# Reading a minibinder's interface with uracil-DNA glycosylase

We start with an 83-residue minibinder that rests two of its helices against uracil-DNA glycosylase from Betaproteobacteria.

Here is the binder: SMKELLKKVADEIIEAMKETGEATSETVNAVINKYLKEAVKKGNQKAILMITKLQVRIKMVIKQAPKPEPAVIEQIKQIAQNQ

And here is the target, possibly just one domain of the enzyme: MATKPEEQLADCNNCAHYYITHDVNFRYGCRALDFKSQRQPILVVIEASGQQCHFFQQKEPRQE

Backbone model:
Amino acid sequence: MATKPEEQLADCNNCAHYYITHDVNFRYGCRALDFKSQRQPILVVIEASGQQCHFFQQKEPRQE
Amino acid sequence: SMKELLKKVADEIIEAMKETGEATSETVNAVINKYLKEAVKKGNQKAILMITKLQVRIKMVIKQAPKPEPAVIEQIKQIAQNQ
Repeated sequence: MATKPEEQLADCNNCAHYYITHDVNFRYGCRALDFKSQRQPILVVIEASGQQCHFFQQKEPRQE
Repeated sequence: SMKELLKKVADEIIEAMKETGEATSETVNAVINKYLKEAVKKGNQKAILMITKLQVRIKMVIKQAPKPEPAVIEQIKQIAQNQ
């Protein structure tokens, strides 16, 4: 399979709400749902809800 | 048990929401963070995962309902029981 993930799956690496926390125990954060986690936040959302993330916001693209 | 722990967390969230009259992320986080800190101290990885998932499910419900109406409270109870 090519390295490109499924288009309909949320991608925290490109989400404006995603951030790296300063908490050694919960290194990944989501500002949309205001939680920190040990795993990528999208994985927690899918496991918790059984649904794709509905709060994904594409980061603003930058011109080269 | 895990079911008893999750029920205890959810009940405490519900009580805090009733006391404040608000169904807010801050109220949920205050309770959740207490239990997450304890789970981390004990090294209980399953509790950490389950409490984090509970937090996410509850927050998805309250984003649509800023007040702790009976329907919101019932949804939170069902989330804890079904997890």

Binder helix 3 makes most of the contacts, with V56 nestled among target F35, V45 and A48, and M60 against target L33. Helix 2 covers target F26 and hydrogen-bonds to target D34. Every structure and outcome here is computed; nothing has been measured. Each trial alters the best design so far, which we call the baseline.

## 1. Position 60

Following M to F at position 60, the binder is predicted to bind about as strongly as before. The ring keeps methionine's contacts with target L33 and S49 and adds V45 and F55. Touching more brings no clear advantage, so methionine stays.

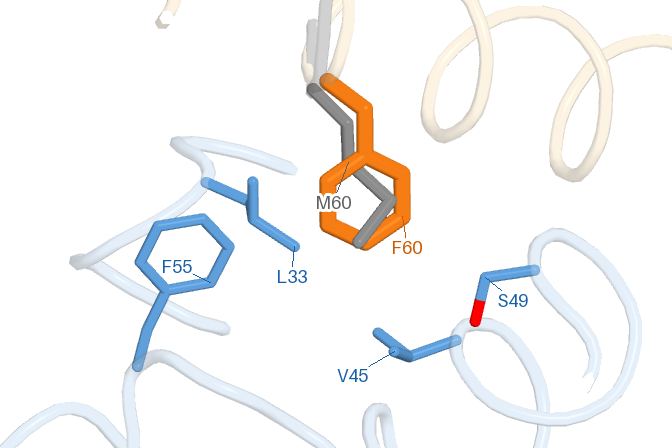
M to F at position 60, with the old side chain gray, the new one orange, and target L33, V45, S49 and F55 blue. In every panel, a dashed line is a polar contact in that particular model; only those that persist from model to model count as bonds in the text.

## 2. Positions 55 and 66

Q to R at position 55, with P to G at position 66, is worth a look because it impairs predicted binding. Arginine still lies against target F35 and adds a hydrogen bond to the target K36 backbone, but binder K63 loses its bond to target A32. Position 66 has no lasting target contact, though glycine may loosen its loop. We keep neither.

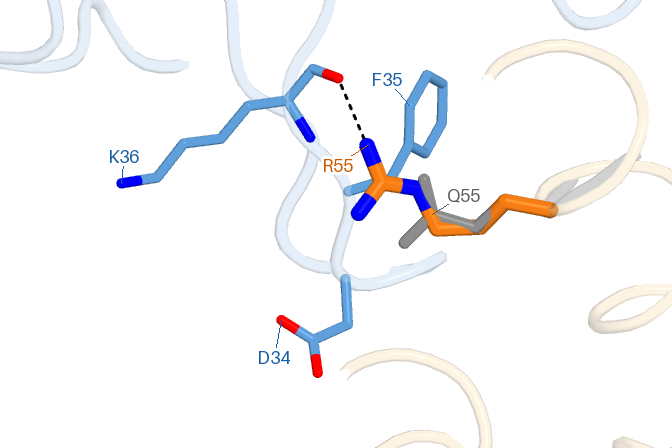
Q to R at position 55, beside target D34, F35 and K36.

## 3. Position 56

As a result of V to H at position 56, predicted affinity falls sharply. The binder can no longer be placed reliably. A larger, polar ring probably fits poorly in valine's hydrophobic niche among target F35, V45 and A48. Valine stays.

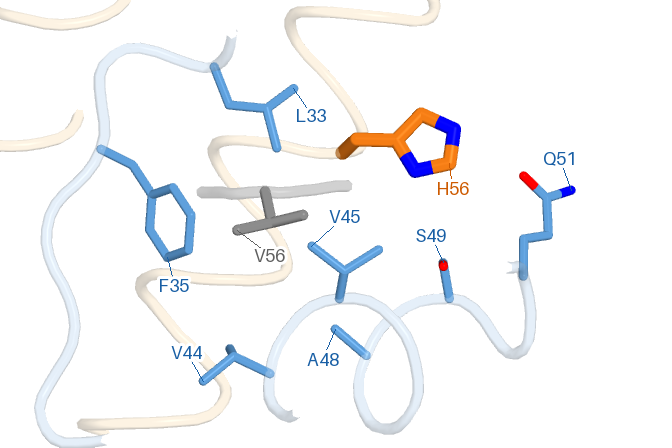
V to H at position 56, among target residues including F35, V45 and A48.

## 4. Positions 36 and 56

For this binder, L to M at position 36 with V to L at position 56 greatly hinders modelled binding. The original residues cover target F26 and the niche by F35, respectively; now no dependable arrangement emerges. Leucine may overfill that niche, but we can't separate the substitutions, and both are dropped.

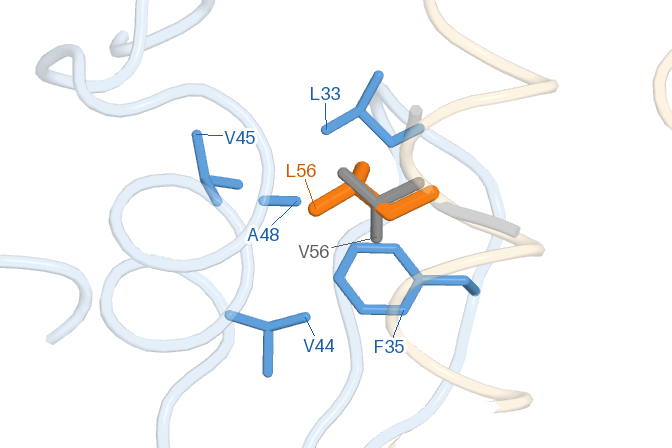
V to L at position 56, with target L33, F35, V44, V45 and A48.

## 5. Position 36

Under L to K at position 36, predicted binding is far better. Like leucine, this helix 2 lysine leans on target F26, and it also hydrogen-bonds to the backbone of the target's own K36. The site may favor a flexible carbon stem with a polar tip, which can cover the ring while tolerating water. This becomes our baseline.

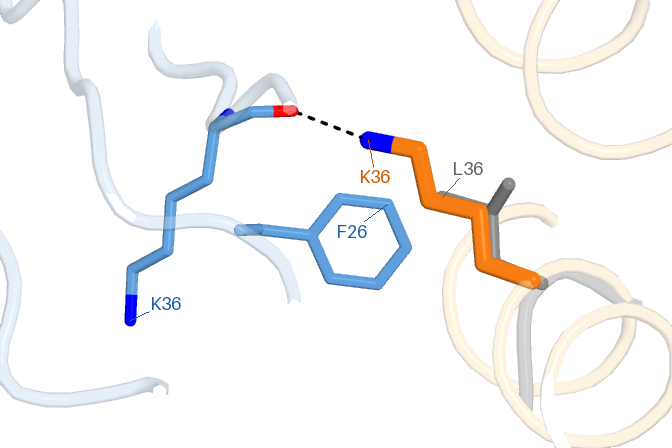
L to K at binder position 36, beside target F26 and K36.

## 6. Position 59

Following K to Y at position 59, the binder is expected to bind more weakly. On helix 3, lysine forms a salt bridge with target D34 and hydrogen bonds to the backbone of L33 and D34. Tyrosine retains only the packing against L33, and binder Q45 loses a bond to target Q38. Perhaps the ring is too bulky here. We leave it behind.

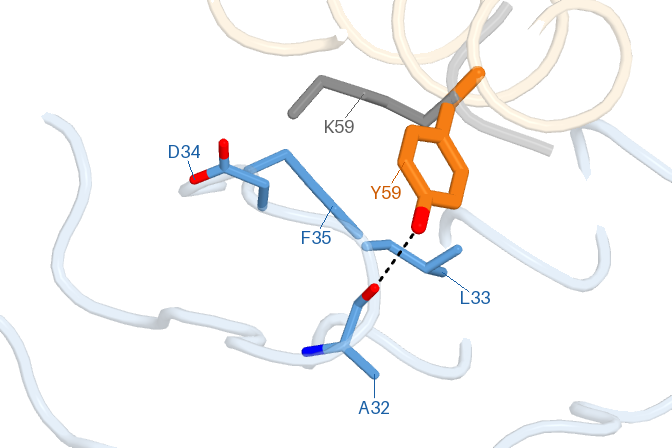
K to Y at position 59, near target A32, L33, D34 and F35.

## 7. Positions 59 and 71

K to I at position 59, with A to K at position 71, deserves a look because it improves predicted binding. Isoleucine also trades away lysine's polar bonds while staying against target L33. Binder S25 gains packing with target D34, and binder V56 with target V44, though binder N29 loses a bond to D34.

An aliphatic side chain may suit L33 better. Position 71, on helix 4, makes no consistent target contact, but we can't exclude a contribution. Both substitutions enter the baseline.

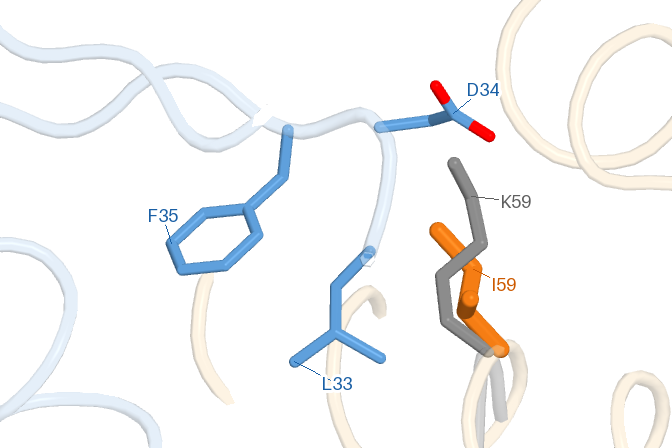
K to I at position 59, near target L33, D34 and F35.

## 8. Positions 57 and 68

After R to K at position 57 and P to V at position 68, computed affinity roughly holds. Lysine touches target A48 without arginine's backbone hydrogen bond, and loop position 68 still has no lasting partner. Binder V56 loses target V44, and binder K63 its bond to target A32, apparently at little cost. The baseline stands.

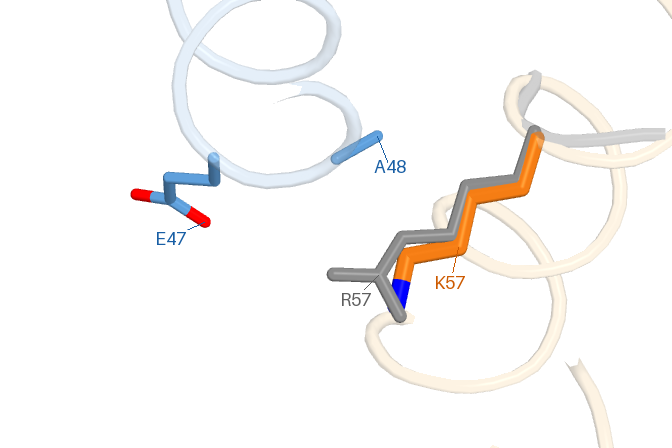
R to K at position 57, alongside target E47 and A48.

## 9. Positions 49 and 63

For this binder, L to A at position 49 with K to R at position 63 helps predicted binding. Alanine gives up only a glancing contact with target R39. Arginine keeps the bond to the target A32 backbone and shifts its packing from target L33 to F55. Binder M60 picks up L33, and binder N29 regains its bond to target D34. Arginine's flat end may suit the aromatic ring, although either substitution could matter. We carry both forward.

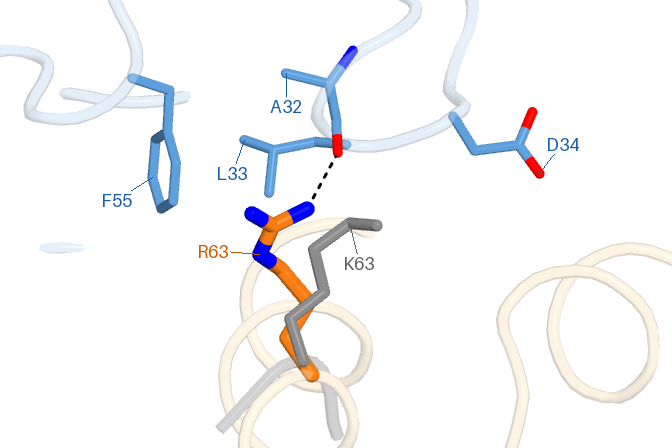
K to R at position 63, with target A32, L33, D34 and F55.

## 10. Position 59

Under I to M at position 59, modelled binding is essentially unaffected. Methionine reaches target D34 as well as L33, while binder N29 loses a bond to D34. Another nonpolar chain of similar size seems acceptable, but we keep isoleucine.

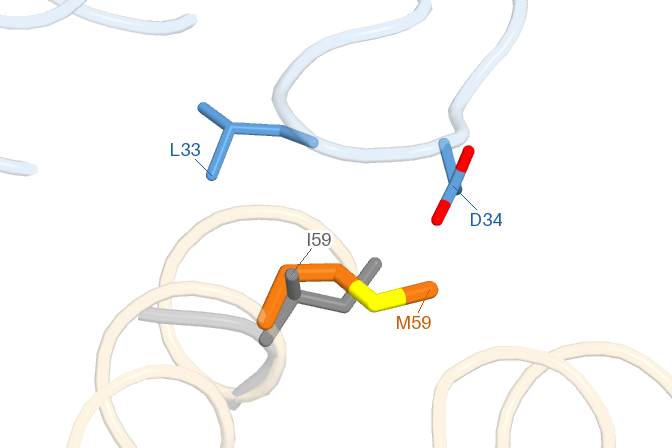
I to M at position 59, beside target L33 and D34.

## 11. Position 59

Following I to W at position 59, the binder is predicted to bind more weakly. Tryptophan spans target L33 and D34, and binder Q55 gains a bond to the D34 backbone, but binder S25 loses its packing there. As with tyrosine, we might suspect ring bulk. Isoleucine stays.

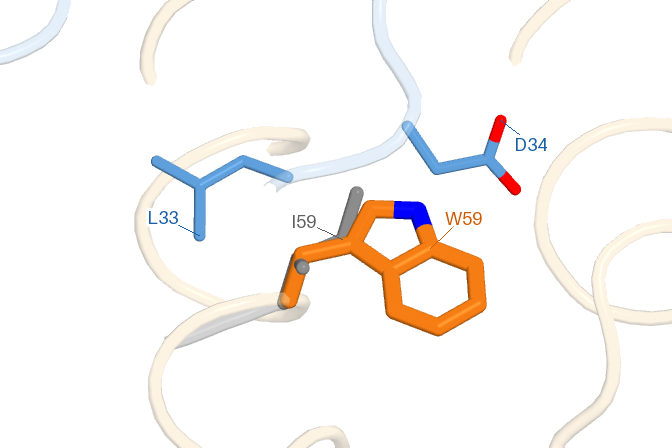
I to W at position 59, beside target L33 and D34.

## 12. Position 45

Q to I at position 45 is worth a look because it hardly moves predicted binding. In this baseline, the helix 3 glutamine only grazes target Q38, so losing that contact probably costs little. We don't adopt it.

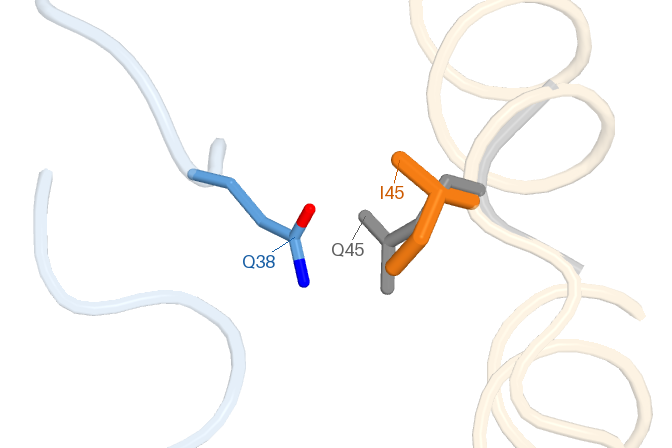
Q to I at position 45, near target Q38.

## 13. Positions 53 and 59

As a result of K to R at position 53 and I to R at position 59, expected affinity decreases. The positions keep their respective contacts with target A48 and L33, and R59 adds a bond to the L33 backbone. Binder T52 loses target V44, but the contacts don't reveal which substitution is responsible. Both are dropped.

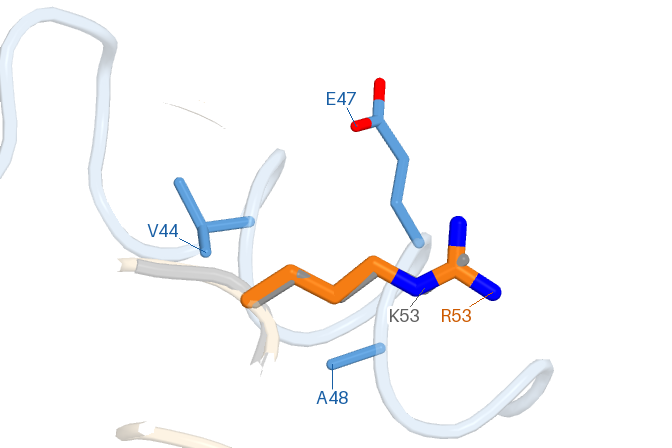
K to R at position 53, with target V44, E47 and A48.

## 14. Position 52

For this binder, T to D at position 52 hinders computed binding. Threonine sits against target F35 and V44, whereas aspartate merely brushes target K36, S37 and V44. Binder K53 and R57 gain contacts with target E47, but binder I48 loses target F26, and binder N29 a bond to target D34. A charge probably sits badly on this hydrophobic patch, so threonine remains.

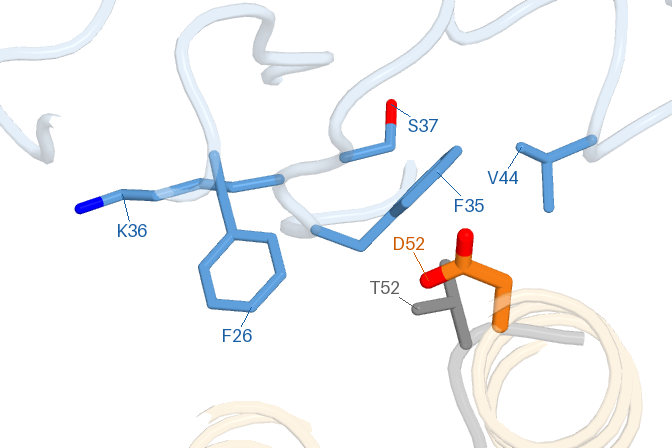
T to D at position 52, among target F26, F35, K36, S37 and V44.

## 15. Positions 48 and 60

Under I to H at position 48 and M to H at position 60, predicted binding is far worse, with no trustworthy placement. In the baseline, I48 covers target F26 and Q38, and M60 covers target L33, S49 and F55. Phenylalanine is tolerated at 60 in trial 1, so polarity there, or the change at 48, seems a likelier cause than ring size. We keep neither.

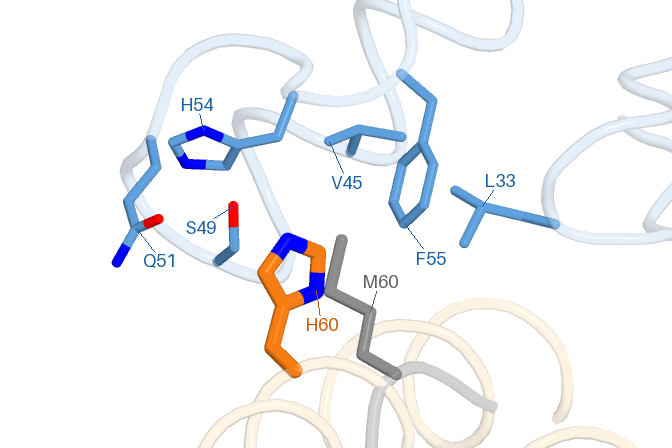
M to H at position 60, with target residues including L33, S49 and F55.

## 16. Positions 25 and 59

Following S to T at position 25 and I to E at position 59, the binder is expected to bind far more weakly. On helix 2, threonine touches target D34 but lacks serine's hydrogen bond. Glutamate scarcely reaches target L33 and may be repelled by the acidic D34. Either could hurt, and both are discarded.

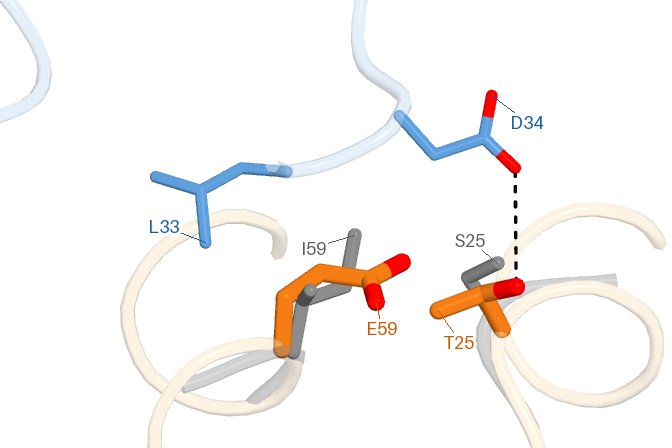
S to T at position 25 and I to E at position 59, around target L33 and D34.

## 17. Positions 36 and 56

K to W at position 36, with V to L at position 56, merits a look because it severely impairs predicted binding. The baseline's contacts around target F26 and F35 give way to an uncertain arrangement. Sharing leucine with trial 4 makes it a suspect, though it isn't tested alone. The baseline stands.

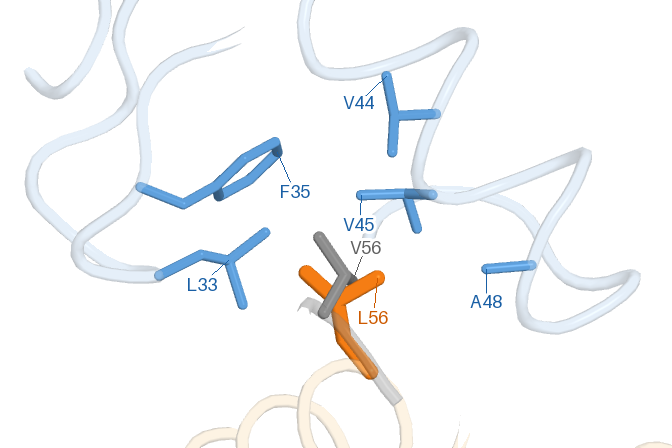
V to L at position 56, among target L33, F35, V44, V45 and A48.

## 18. Position 36

After K to E at position 36, modelled affinity roughly holds. Glutamate still rests on target F26, but the bond to the target K36 backbone disappears, as does one from binder N29 to target D34. Neither lysine's positive charge nor its hydrogen bond appears essential, then. We retain lysine.

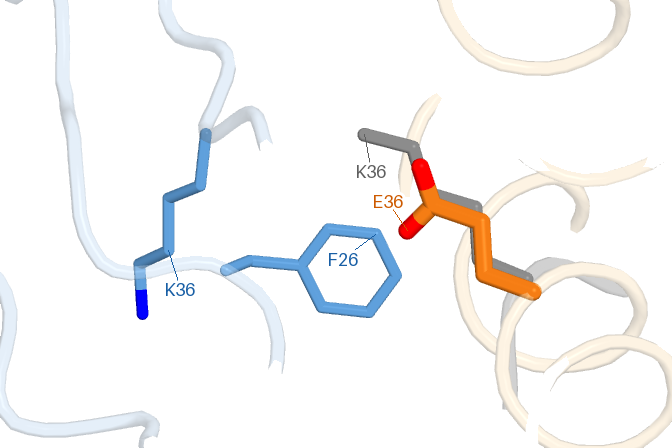
K to E at binder position 36, beside target F26 and K36.

## 19. Position 26

For this binder, E to K at position 26 is predicted to be about neutral for binding. Either side chain only skims target D34 from helix 2, perhaps too lightly for charge to matter. Glutamate stays.

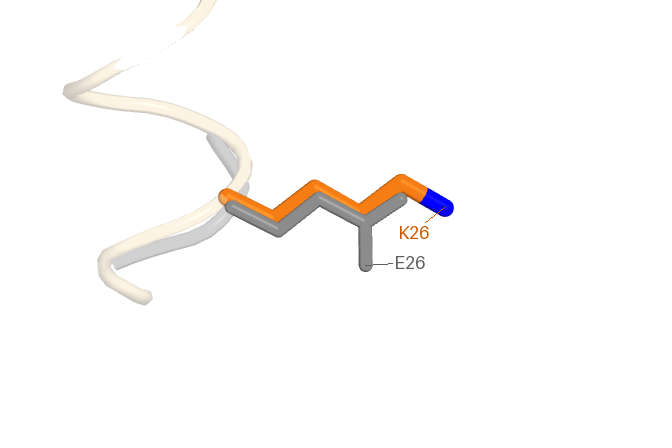
E to K at position 26, with no target residue near enough to show.

## What this target wants

Our best design comes from trial 9: SMKELLKKVADEIIEAMKETGEATSETVNAVINKYKKEAVKKGNQKAIAMITKLQVRIIMVIRQAPKPEPKVIEQIKQIAQNQ

It carries L to K at position 36, L to A at position 49, K to I at position 59, K to R at position 63 and A to K at position 71. Its interface is confidently modelled, and its predicted binding is far better than the starting design's.

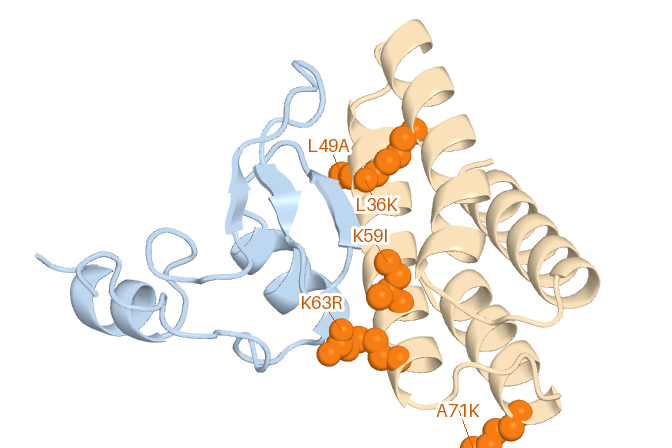
The final complex, with the target pale blue, the binder pale orange and the substituted side chains as orange spheres.

The predictions favor a largely nonpolar face on binder helix 3: I48 against target F26, compact T52 and V56 against target F35 and V44, and methionine or phenylalanine at 60 over target L33. At binder position 59, they favor isoleucine or methionine over aromatic rings.

Around that core, they favor a flexible, polar-tipped residue at binder position 36, where lysine gives the one large gain traceable to a single substitution. The best design also has S25 and N29 hydrogen-bonding to target D34, and R63 meeting target A32 and F55.

On the binder, they argue against histidine at 56 and aspartate at 52. Paired substitutions also cast doubt on leucine at 56, histidine at 48 or 60, and glutamate or arginine at 59. Throughout, a side chain's size and polarity seem a better guide to predicted binding than how much it touches.